User: The target is a PUA domain-containing protein.

Target sequence: MMSKDWSIRKRRPVRRKHIAPLLKALEQSLGIDLSVDGAFLEMAEYGPWQMVFVNKVAIAIEVKNDDNERFAFLTLRGFLEHNDAAKWVEVDHGAIPFLMNGADCMVAGVQAADETIEKGELVWIRDMTHKKPLAIGWSIMAGSEMAEASKGKGIKTLHWFGDELWEMES

Starting nanobody, numbered sequentially rather than by an antibody scheme: QVQLQESGGGLVQAGGSLRLSCTTSGFTSSIYAVSWFRQAPGEEREFVGRITASYGDPRYADSVKGRFTISRDNAKNTFYLQMNSLKTEDTAVYYCAAVLYDGETEYWGQGTQVTVSS

Predicted starting complex, target first:
């Protein structure tokens, strides 16, 4: 499979009532400012991803949970611009190679987690030393539980450093 | 066969120190992390701390921070729990547990009793 064959397709303006509420909820959850009010908002496809552009910058994605509820979240490139965002999970050095191959994040590798994370939320994973974004995914448990669990999956990985989405605009 | 064996438990007076050991043997796959847990009679098992086997990134429960230290000796396949400034509420059976790099396969020791008298 040659994932490098993907291109940005069906890029078009999106109605503000469709996506702006999701982006504003994201801003509130992460404690960041994407300047959504008055922004030019577009959506496009990139492989299996529904991309969201804010003022022509492809920094977000639209995803759905198991209940078909819609959410927006930043890409890893988006987190490079917002490295002080909430909903973070920090991992030790030993976890990094597995995350960079798309593995789910196991609780044994978690060093700390934002206590505001609730089960089923989108979260981002960063290294403990430099806070570099490594992956994003769905949290399987609360942030307060994640750091003390003995085994198991803590986050189901959606997007990771070096994947096809990361490669889109490097 | 895979084995984890705790040792070093015993009776100690409050304010004292004790070092527990967790010796690992028989592993065909690499250990990712070793955790220490404790369980007092009638209570749920409580996380004490964890160290990664290859990089040595230790982490501790709030109740033991500053008093307990986890370390490792790769040459001896042994992980240590150094317990200082012990309190009566530290009385428990202490377990070590190893998690493999799959993040799911877990092995437990049999436990060692620590009793802190006032």
């Amino acid at each position: 499979m040659m994932s490098k064959d993907w291109s940005i397709r069906k890029r078009r303006p999106v109605r503000r009532k469709h996506i702006a509420p999701l982006l504003k909820a994201l801003e509130q959850s992460l404690g960041i400012d994407l300047s959504v009010d008055g922004a030019f908002l577009e959506m496009a496809e990139y492989g299996p991803w529904q991309m969201v552009f804010v003022n022509k910058v492809a920094i977000a994605i639209e995803v759905k949970n198991d209940d078909n509820e819609r959410f927006a979240f930043l890409t890893l490139r988006g987190f490079l611009e917002h490295n002080d965002a909430a909903k973070w999970v920090e991992v030790d050095h030993g976890a990094i190679p597995f995350l960079m191959n798309g593995a789910d994040c196991m609780v044994a590798g978690v060093q700390a987690a934002d206590e505001t994370i609730e089960k089923g939320e989108l979260v981002w994973i960063r290294d403990m030393t430099h806070k570099k974004p490594l992956a994003i995914g769905w949290s399987i448990m609360a942030g307060s539980e994640m750091a003390e669990a003995s085994k198991g999956k803590g986050i189901k990985t959606l997007h990771w450093f070096g994947d096809e989405l990361w490669e889109m605009e490097s | 066969q895979v084995q984890l064996q705790e040792s070093g438990g015993g009776l100690v007076q409050a304010g004292g120190s004790l070092r527990l050991s967790c010796t690992t043997s028989g592993f065909t796959s690499s250990i990712y992390a070793v955790s220490w847990f404790r369980q007092a009679p009638g209570e749920e098992r409580e996380f004490v701390g964890r160290i990664t086997a290859s990089y040595g990134d230790p982490r501790y429960a709030d109740s033991v921070k500053g008093r307990f230290t986890i370390s490792r000796d790769n040459a001896k396949n042994t992980f240590y729990l150094q317990m200082n400034s012990l309190k009566t509420e530290d009385t428990a059976v202490y377990y070590c547990a190893a998690v493999l790099y799959d993040g799911e396969t877990e092995y437990w020791g049999q436990g060692t009793q620590v009793t802190v008298s006032s």

Model: All structures and outcomes here are model predictions, not experimental measurements.

User: Would Arg50His hurt how this binder sticks to the target?

Model: Yes, it's predicted to hurt badly. Arg50, in CDR2, rests against target Ala108 and hydrogen-bonds to the backbone of target Ala149. With histidine, the binder cannot be placed reliably. The short ring probably lacks arginine's reach to that backbone. The starting design remains the current lead.

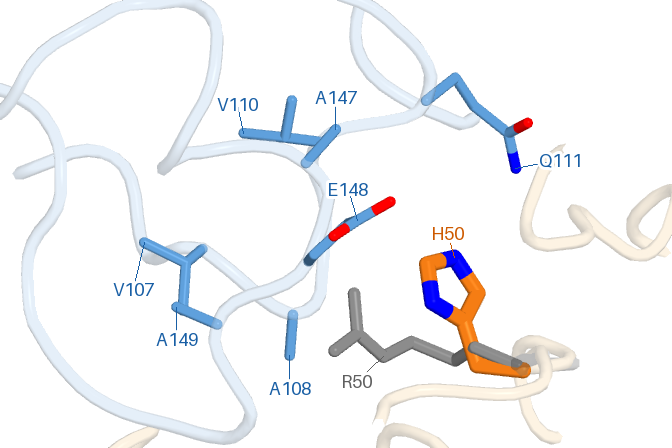
Arg50His laid onto the earlier pose, with the old side chain gray, the new one orange, and target residues including Ala108 and Ala149 blue. Dashes in these pictures mark polar contacts in a single prediction; only those that persist from model to model count as bonds in the text.

User: Would you expect Tyr32Trp to help this binder engage the target?

Model: No, predicted engagement is about the same. Tyr32, in CDR1, hydrogen-bonds to the target's Asp92 and Ala95 backbone and lies against its Gly94, Ala108 and Gly109. Tryptophan keeps the Asp92 bond and reaches target Phe98, but gives up the backbone bond and the Gly94 contact. Elsewhere, binder Asp57 and Glu104 meet target Met128 and Met106 respectively, while binder Arg50 leaves Ala108. Gains and losses seem to cancel, and tyrosine stays.

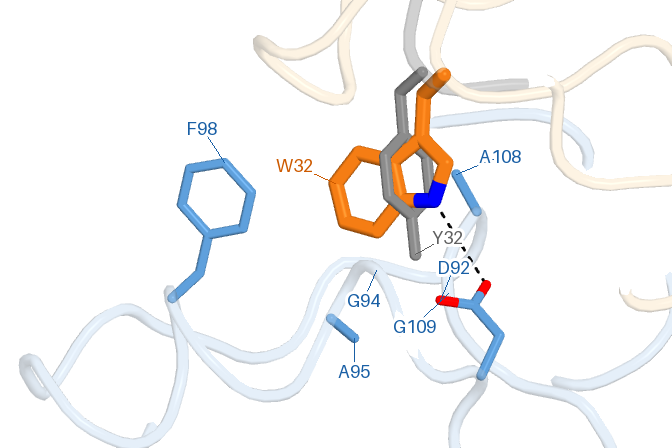
Tyr32Trp beside target Asp92, Ala95, Phe98 and Ala108.

User: Does Tyr32Leu compromise binding relative to the current lead?

Model: Yes, it compromises predicted binding, so it is dropped. The modelled complex is too uncertain to show leucine's contacts. It is hydrophobic, but has neither a flat ring to lay against the target's glycines nor a donor for target Asp92, and either loss could matter.

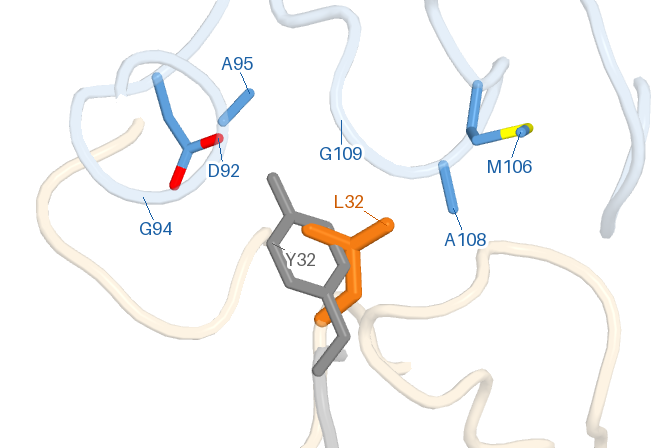
Tyr32Leu among target Asp92, Gly94, Ala95 and Ala108.

User: Is the interaction likely to be reinforced by Tyr32Glu?

Model: No, it is predicted to be undermined, and the current lead stands. No dependable binding arrangement emerges. Glutamate removes the aromatic surface and would bring a negative charge toward target Asp92, plausibly turning a hydrogen bond into a repulsion.

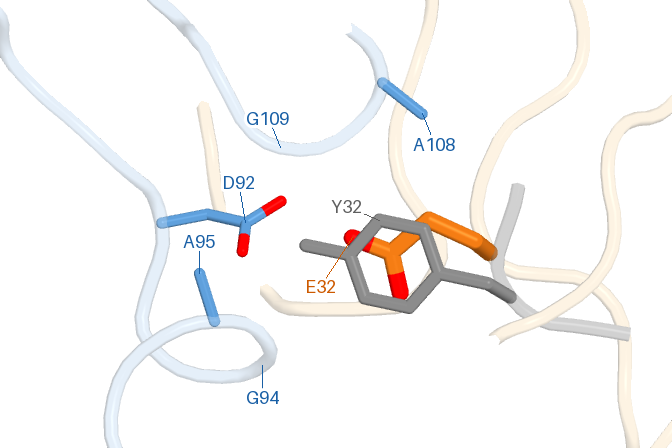
Tyr32Glu with target Asp92, Gly94 and Ala95.

User: Before I put Asp57Ser on the order sheet, does it hurt binding?

Model: Yes, binding is expected to suffer. Asp57, in CDR2, hydrogen-bonds through its backbone to target Gln111. Serine has the same backbone, yet the variant's placement is uncertain, so that bond alone doesn't explain the result. Aspartate stays.

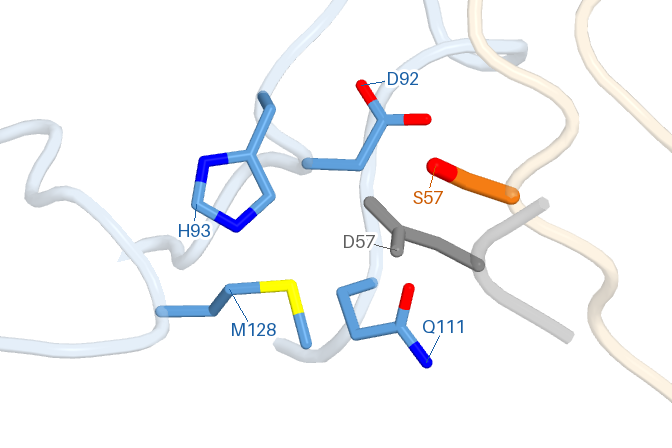
Asp57Ser near target Asp92, His93, Gln111 and Met128.

User: Would Tyr32Lys hurt the binder's hold on the target?

Model: Yes, it's predicted to hurt a great deal, and it is not kept. Lysine might look like a partner for target Asp92, but no trustworthy complex results. A flexible, charged chain is probably a poor substitute for a ring lying over the target's glycines and Ala108.

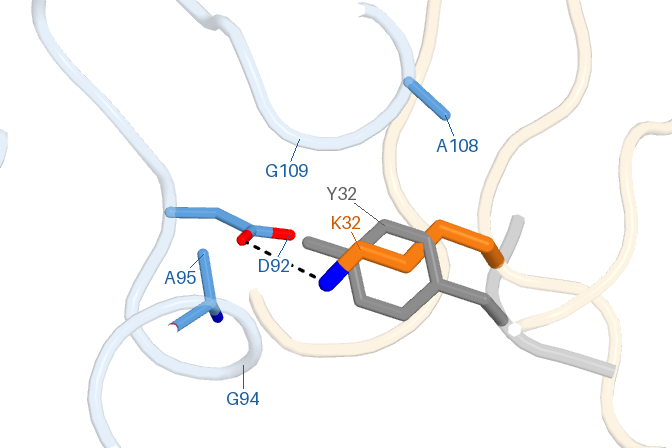
Tyr32Lys alongside target Asp92, Gly94, Ala108 and Gly109.

User: Would you expect Asp57Arg to help engagement?

Model: No, it is expected to hinder engagement severely. The binder has no well-defined placement, so the fate of its bond to target Gln111 is unclear. Although target Asp92 offers an opposite charge nearby, arginine may be too long for this spot. The current lead is unchanged.

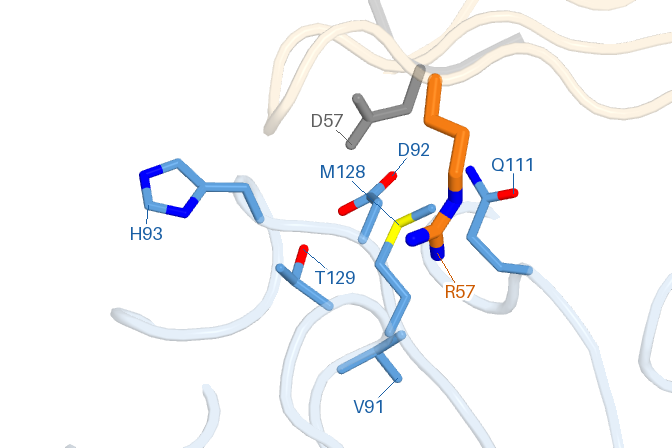
Asp57Arg overlaid on the earlier pose, with target Asp92, His93, Gln111 and Met128.

User: Does Val99Tyr compromise binding compared with the current lead?

Model: Yes, predicted binding is heavily compromised. Val99, in CDR3, only grazes target Ala108, Ser150 and Lys151, and with tyrosine the complex becomes uncertain. Light contact need not mean spare room, and a large ring may crowd the interface. Valine stays.

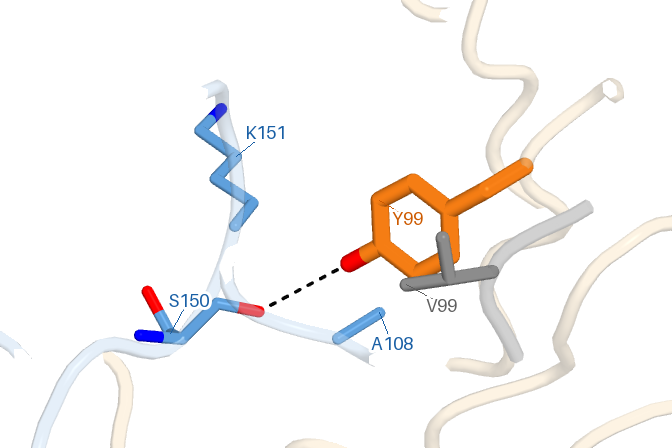
Val99Tyr next to target Ala108, Ser150 and Lys151.

User: Is Ala33Phe likely to reinforce the interaction?

Model: No, the prediction has it greatly undermined. Ala33, in CDR1, just brushes target Ala108, and the phenylalanine variant cannot be positioned with confidence. As in the previous step, added bulk probably keeps the surfaces from closing together, so alanine is retained.

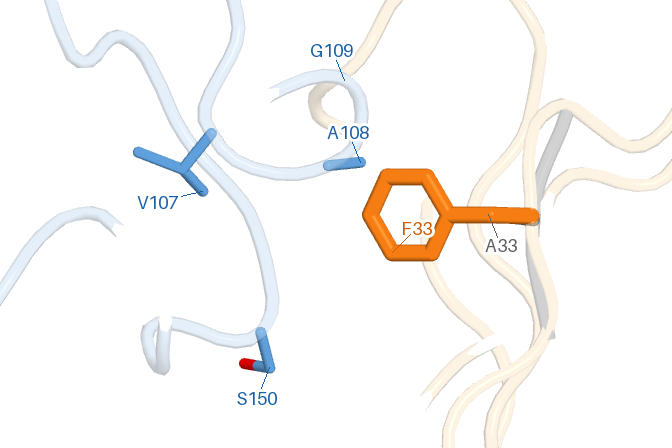
Ala33Phe laid onto the earlier pose, by target Val107, Ala108, Gly109 and Ser150.

User: Before I order Arg59Leu, tell me: does it hurt binding?

Model: No, it is predicted to help greatly, and this variant becomes the current lead. Arg59, in CDR2, hydrogen-bonds to the backbone of target Val110 and Ala147 and leans on target Gln111 and Ala147. Leucine keeps that packing without the bonds. Meanwhile, binder Arg50 gains hydrogen bonds to the backbone of target Ala108 and Val110, and binder Tyr32 settles against target Asp92. The neighbouring arginines may compete for the same backbone, so that removing one lets the other engage fully.

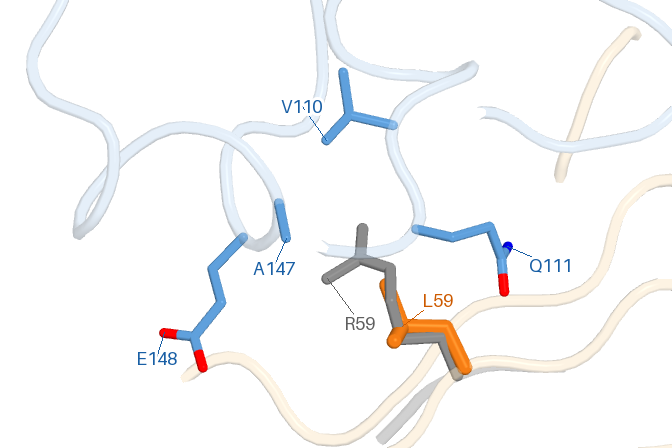
Arg59Leu with target Val110, Gln111, Ala147 and Glu148.

User: Would Asp57Leu hurt how this new lead sticks?

Model: Yes, it's predicted to hurt severely. In the current lead, binder Asp57 nestles against target Asp92, His93 and Met128, hydrogen-bonding to both the backbone and side chain of His93. Leucine leaves the binding mode unresolved. It would remove the like-charge pairing with Asp92, but losing the His93 bonds probably costs more. Aspartate stays.

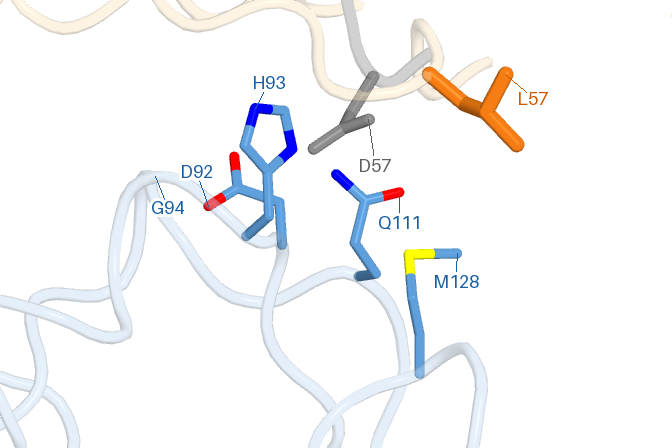
Asp57Leu amid target Asp92, His93 and Met128.

User: Would you expect Glu106Leu to help the binder engage?

Model: Yes, it is expected to help, and it joins Arg59Leu in the current lead. Glu106, in CDR3, hydrogen-bonds to target Ser150 and lies along target Lys151. Leucine loses the bond but keeps the lysine contact, while binder Val99 closes onto target Ala108. Lysine's long hydrocarbon stem can suit a nonpolar neighbour, and leucine may be easier to bury here than a charged group.

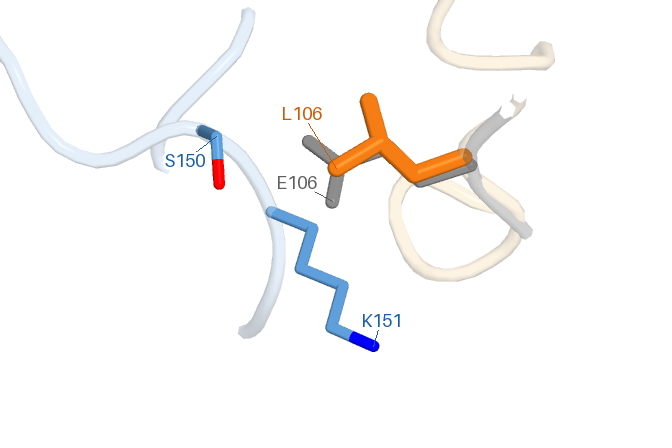
Glu106Leu beside target Ser150 and Lys151.

User: Does Leu59Arg compromise binding relative to that lead?

Model: Yes, modelled binding is weaker, so leucine stays. Arginine recovers its hydrogen bonds to the backbone of target Val110 and Ala147 and still contacts target Gln111, but loses the packing against Ala147. Leucine is thus favored with either residue at binder position 106, perhaps because it leaves that backbone to binder Arg50.

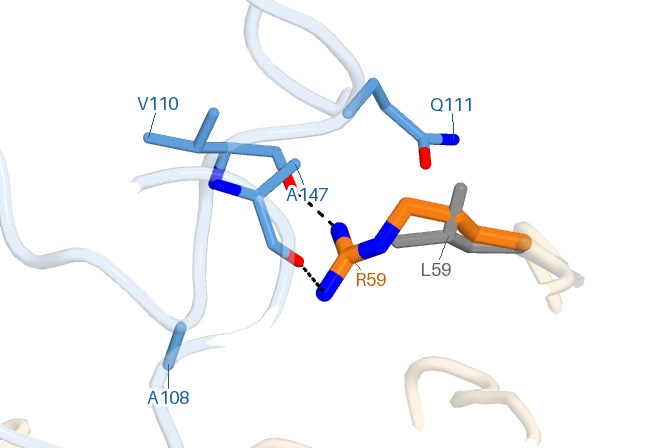
Leu59Arg near target Ala108, Val110, Gln111 and Ala147.

User: Is the interaction likely to be reinforced by Pro58Thr?

Model: Yes, it is predicted to be reinforced, and the edit enters the current lead. Both residues at this CDR2 position only skim target Gln111, and binder Val99 loses its packing against target Ala108, so the contacts don't explain the gain. Replacing a rigid proline might let the backbone between binder Asp57 and Leu59 relax.

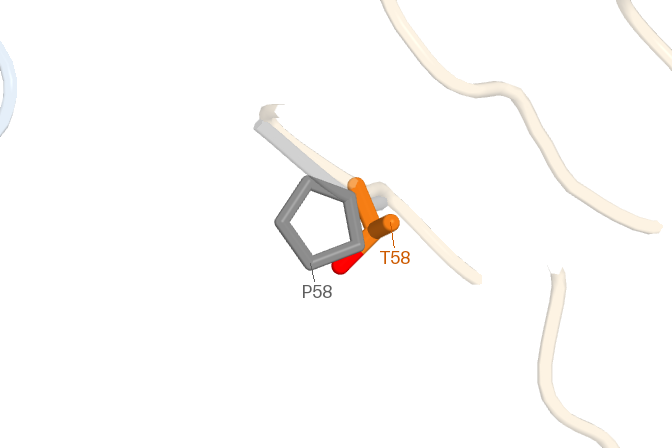
Pro58Thr, with no target residue close enough to be drawn.

User: Before Asp57Tyr goes on the order sheet, does it hurt binding?

Model: Yes, predicted binding suffers greatly, and the edit is dropped. Tyrosine still contacts target Asp92, His93 and Met128, but the hydrogen bonds to His93 disappear. Binder Thr52 also parts from Asp92, and binder Leu59 from target Gln111. The ring seems to sacrifice polar bonds while disturbing its neighbours.

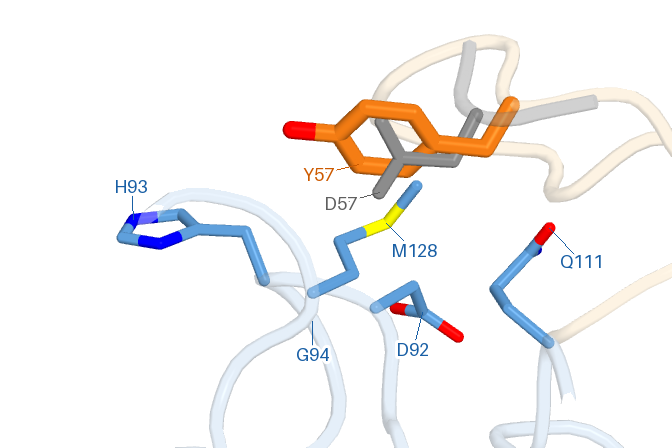
Asp57Tyr with target Asp92, His93, Gln111 and Met128.

User: Would Tyr32Lys hurt how the current lead sticks to the target?

Model: Yes, it's predicted to hurt badly here too. Binder Tyr32 hydrogen-bonds to the target's Asp92 and Ala95 backbone and fits against its Asp92, Gly94 and Ala108. Lysine again gives no reliable complex, suggesting that the gains elsewhere cannot make up for the ring. Tyrosine stays.

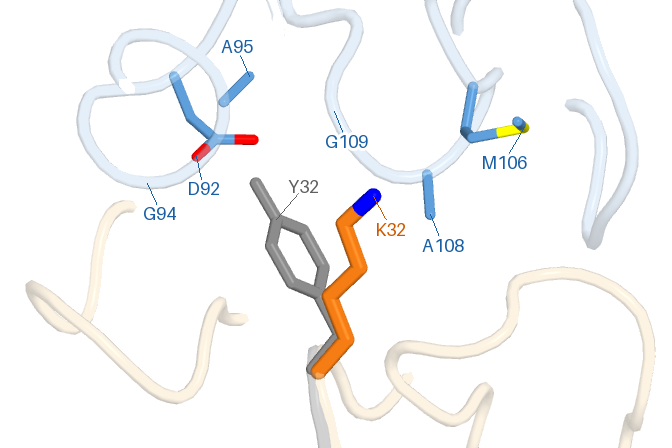
Tyr32Lys overlaid on the earlier pose, with target Asp92, Gly94, Ala95 and Ala108.

User: Which design ranks best overall?

Model: The one carrying Pro58Thr, Arg59Leu and Glu106Leu. It is predicted to bind far better than the start, and its interface is modelled with confidence.

Its sequence: QVQLQESGGGLVQAGGSLRLSCTTSGFTSSIYAVSWFRQAPGEEREFVGRITASYGDTLYADSVKGRFTISRDNAKNTFYLQMNSLKTEDTAVYYCAAVLYDGETLYWGQGTQVTVSS

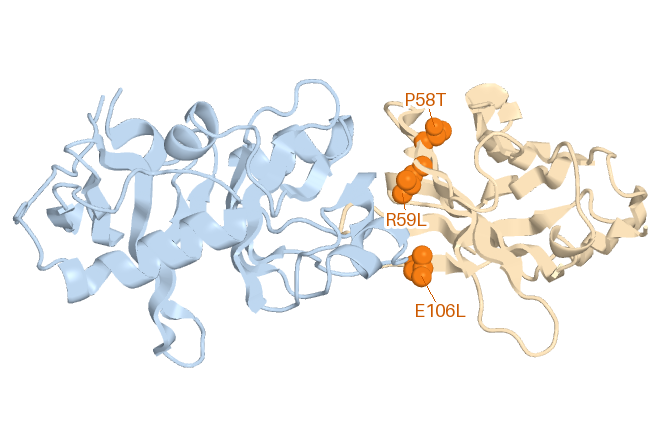
The whole final complex, with the target pale blue, the binder pale orange, and side chains that differ from the start as orange spheres.

User: What does this target want from a binder?

Model: The predictions favor an interface built on binder positions 32, 50 and 57. Position 32 suits an aromatic ring that can donate a hydrogen bond to target Asp92: tyrosine or tryptophan, rather than leucine, glutamate or lysine. Position 50 favors arginine over histidine, and in the best design it reaches the target backbone at Ala108, Val110, Ala147 and Ala149. Position 57 favors aspartate despite the nearby negative charge, probably for its compact fit and bonds to target His93. Serine, arginine, leucine and tyrosine all fare worse.

Around these, the predictions favor leucine at binder 59 against target Gln111 and Ala147, leucine at binder 106 along target Lys151, and threonine over proline at binder 58. Binder Phe37, Phe47, Tyr55 and Tyr101 add aromatic contacts with target Ser150, Glu148, His93 and Phe98 respectively, though no step tests them. The changes to avoid, by these predictions, are bulky rings at binder 33 and 99, an arginine at 59 beside binder Arg50, and positive charges at 32 or 57 chosen simply because target Asp92 is close.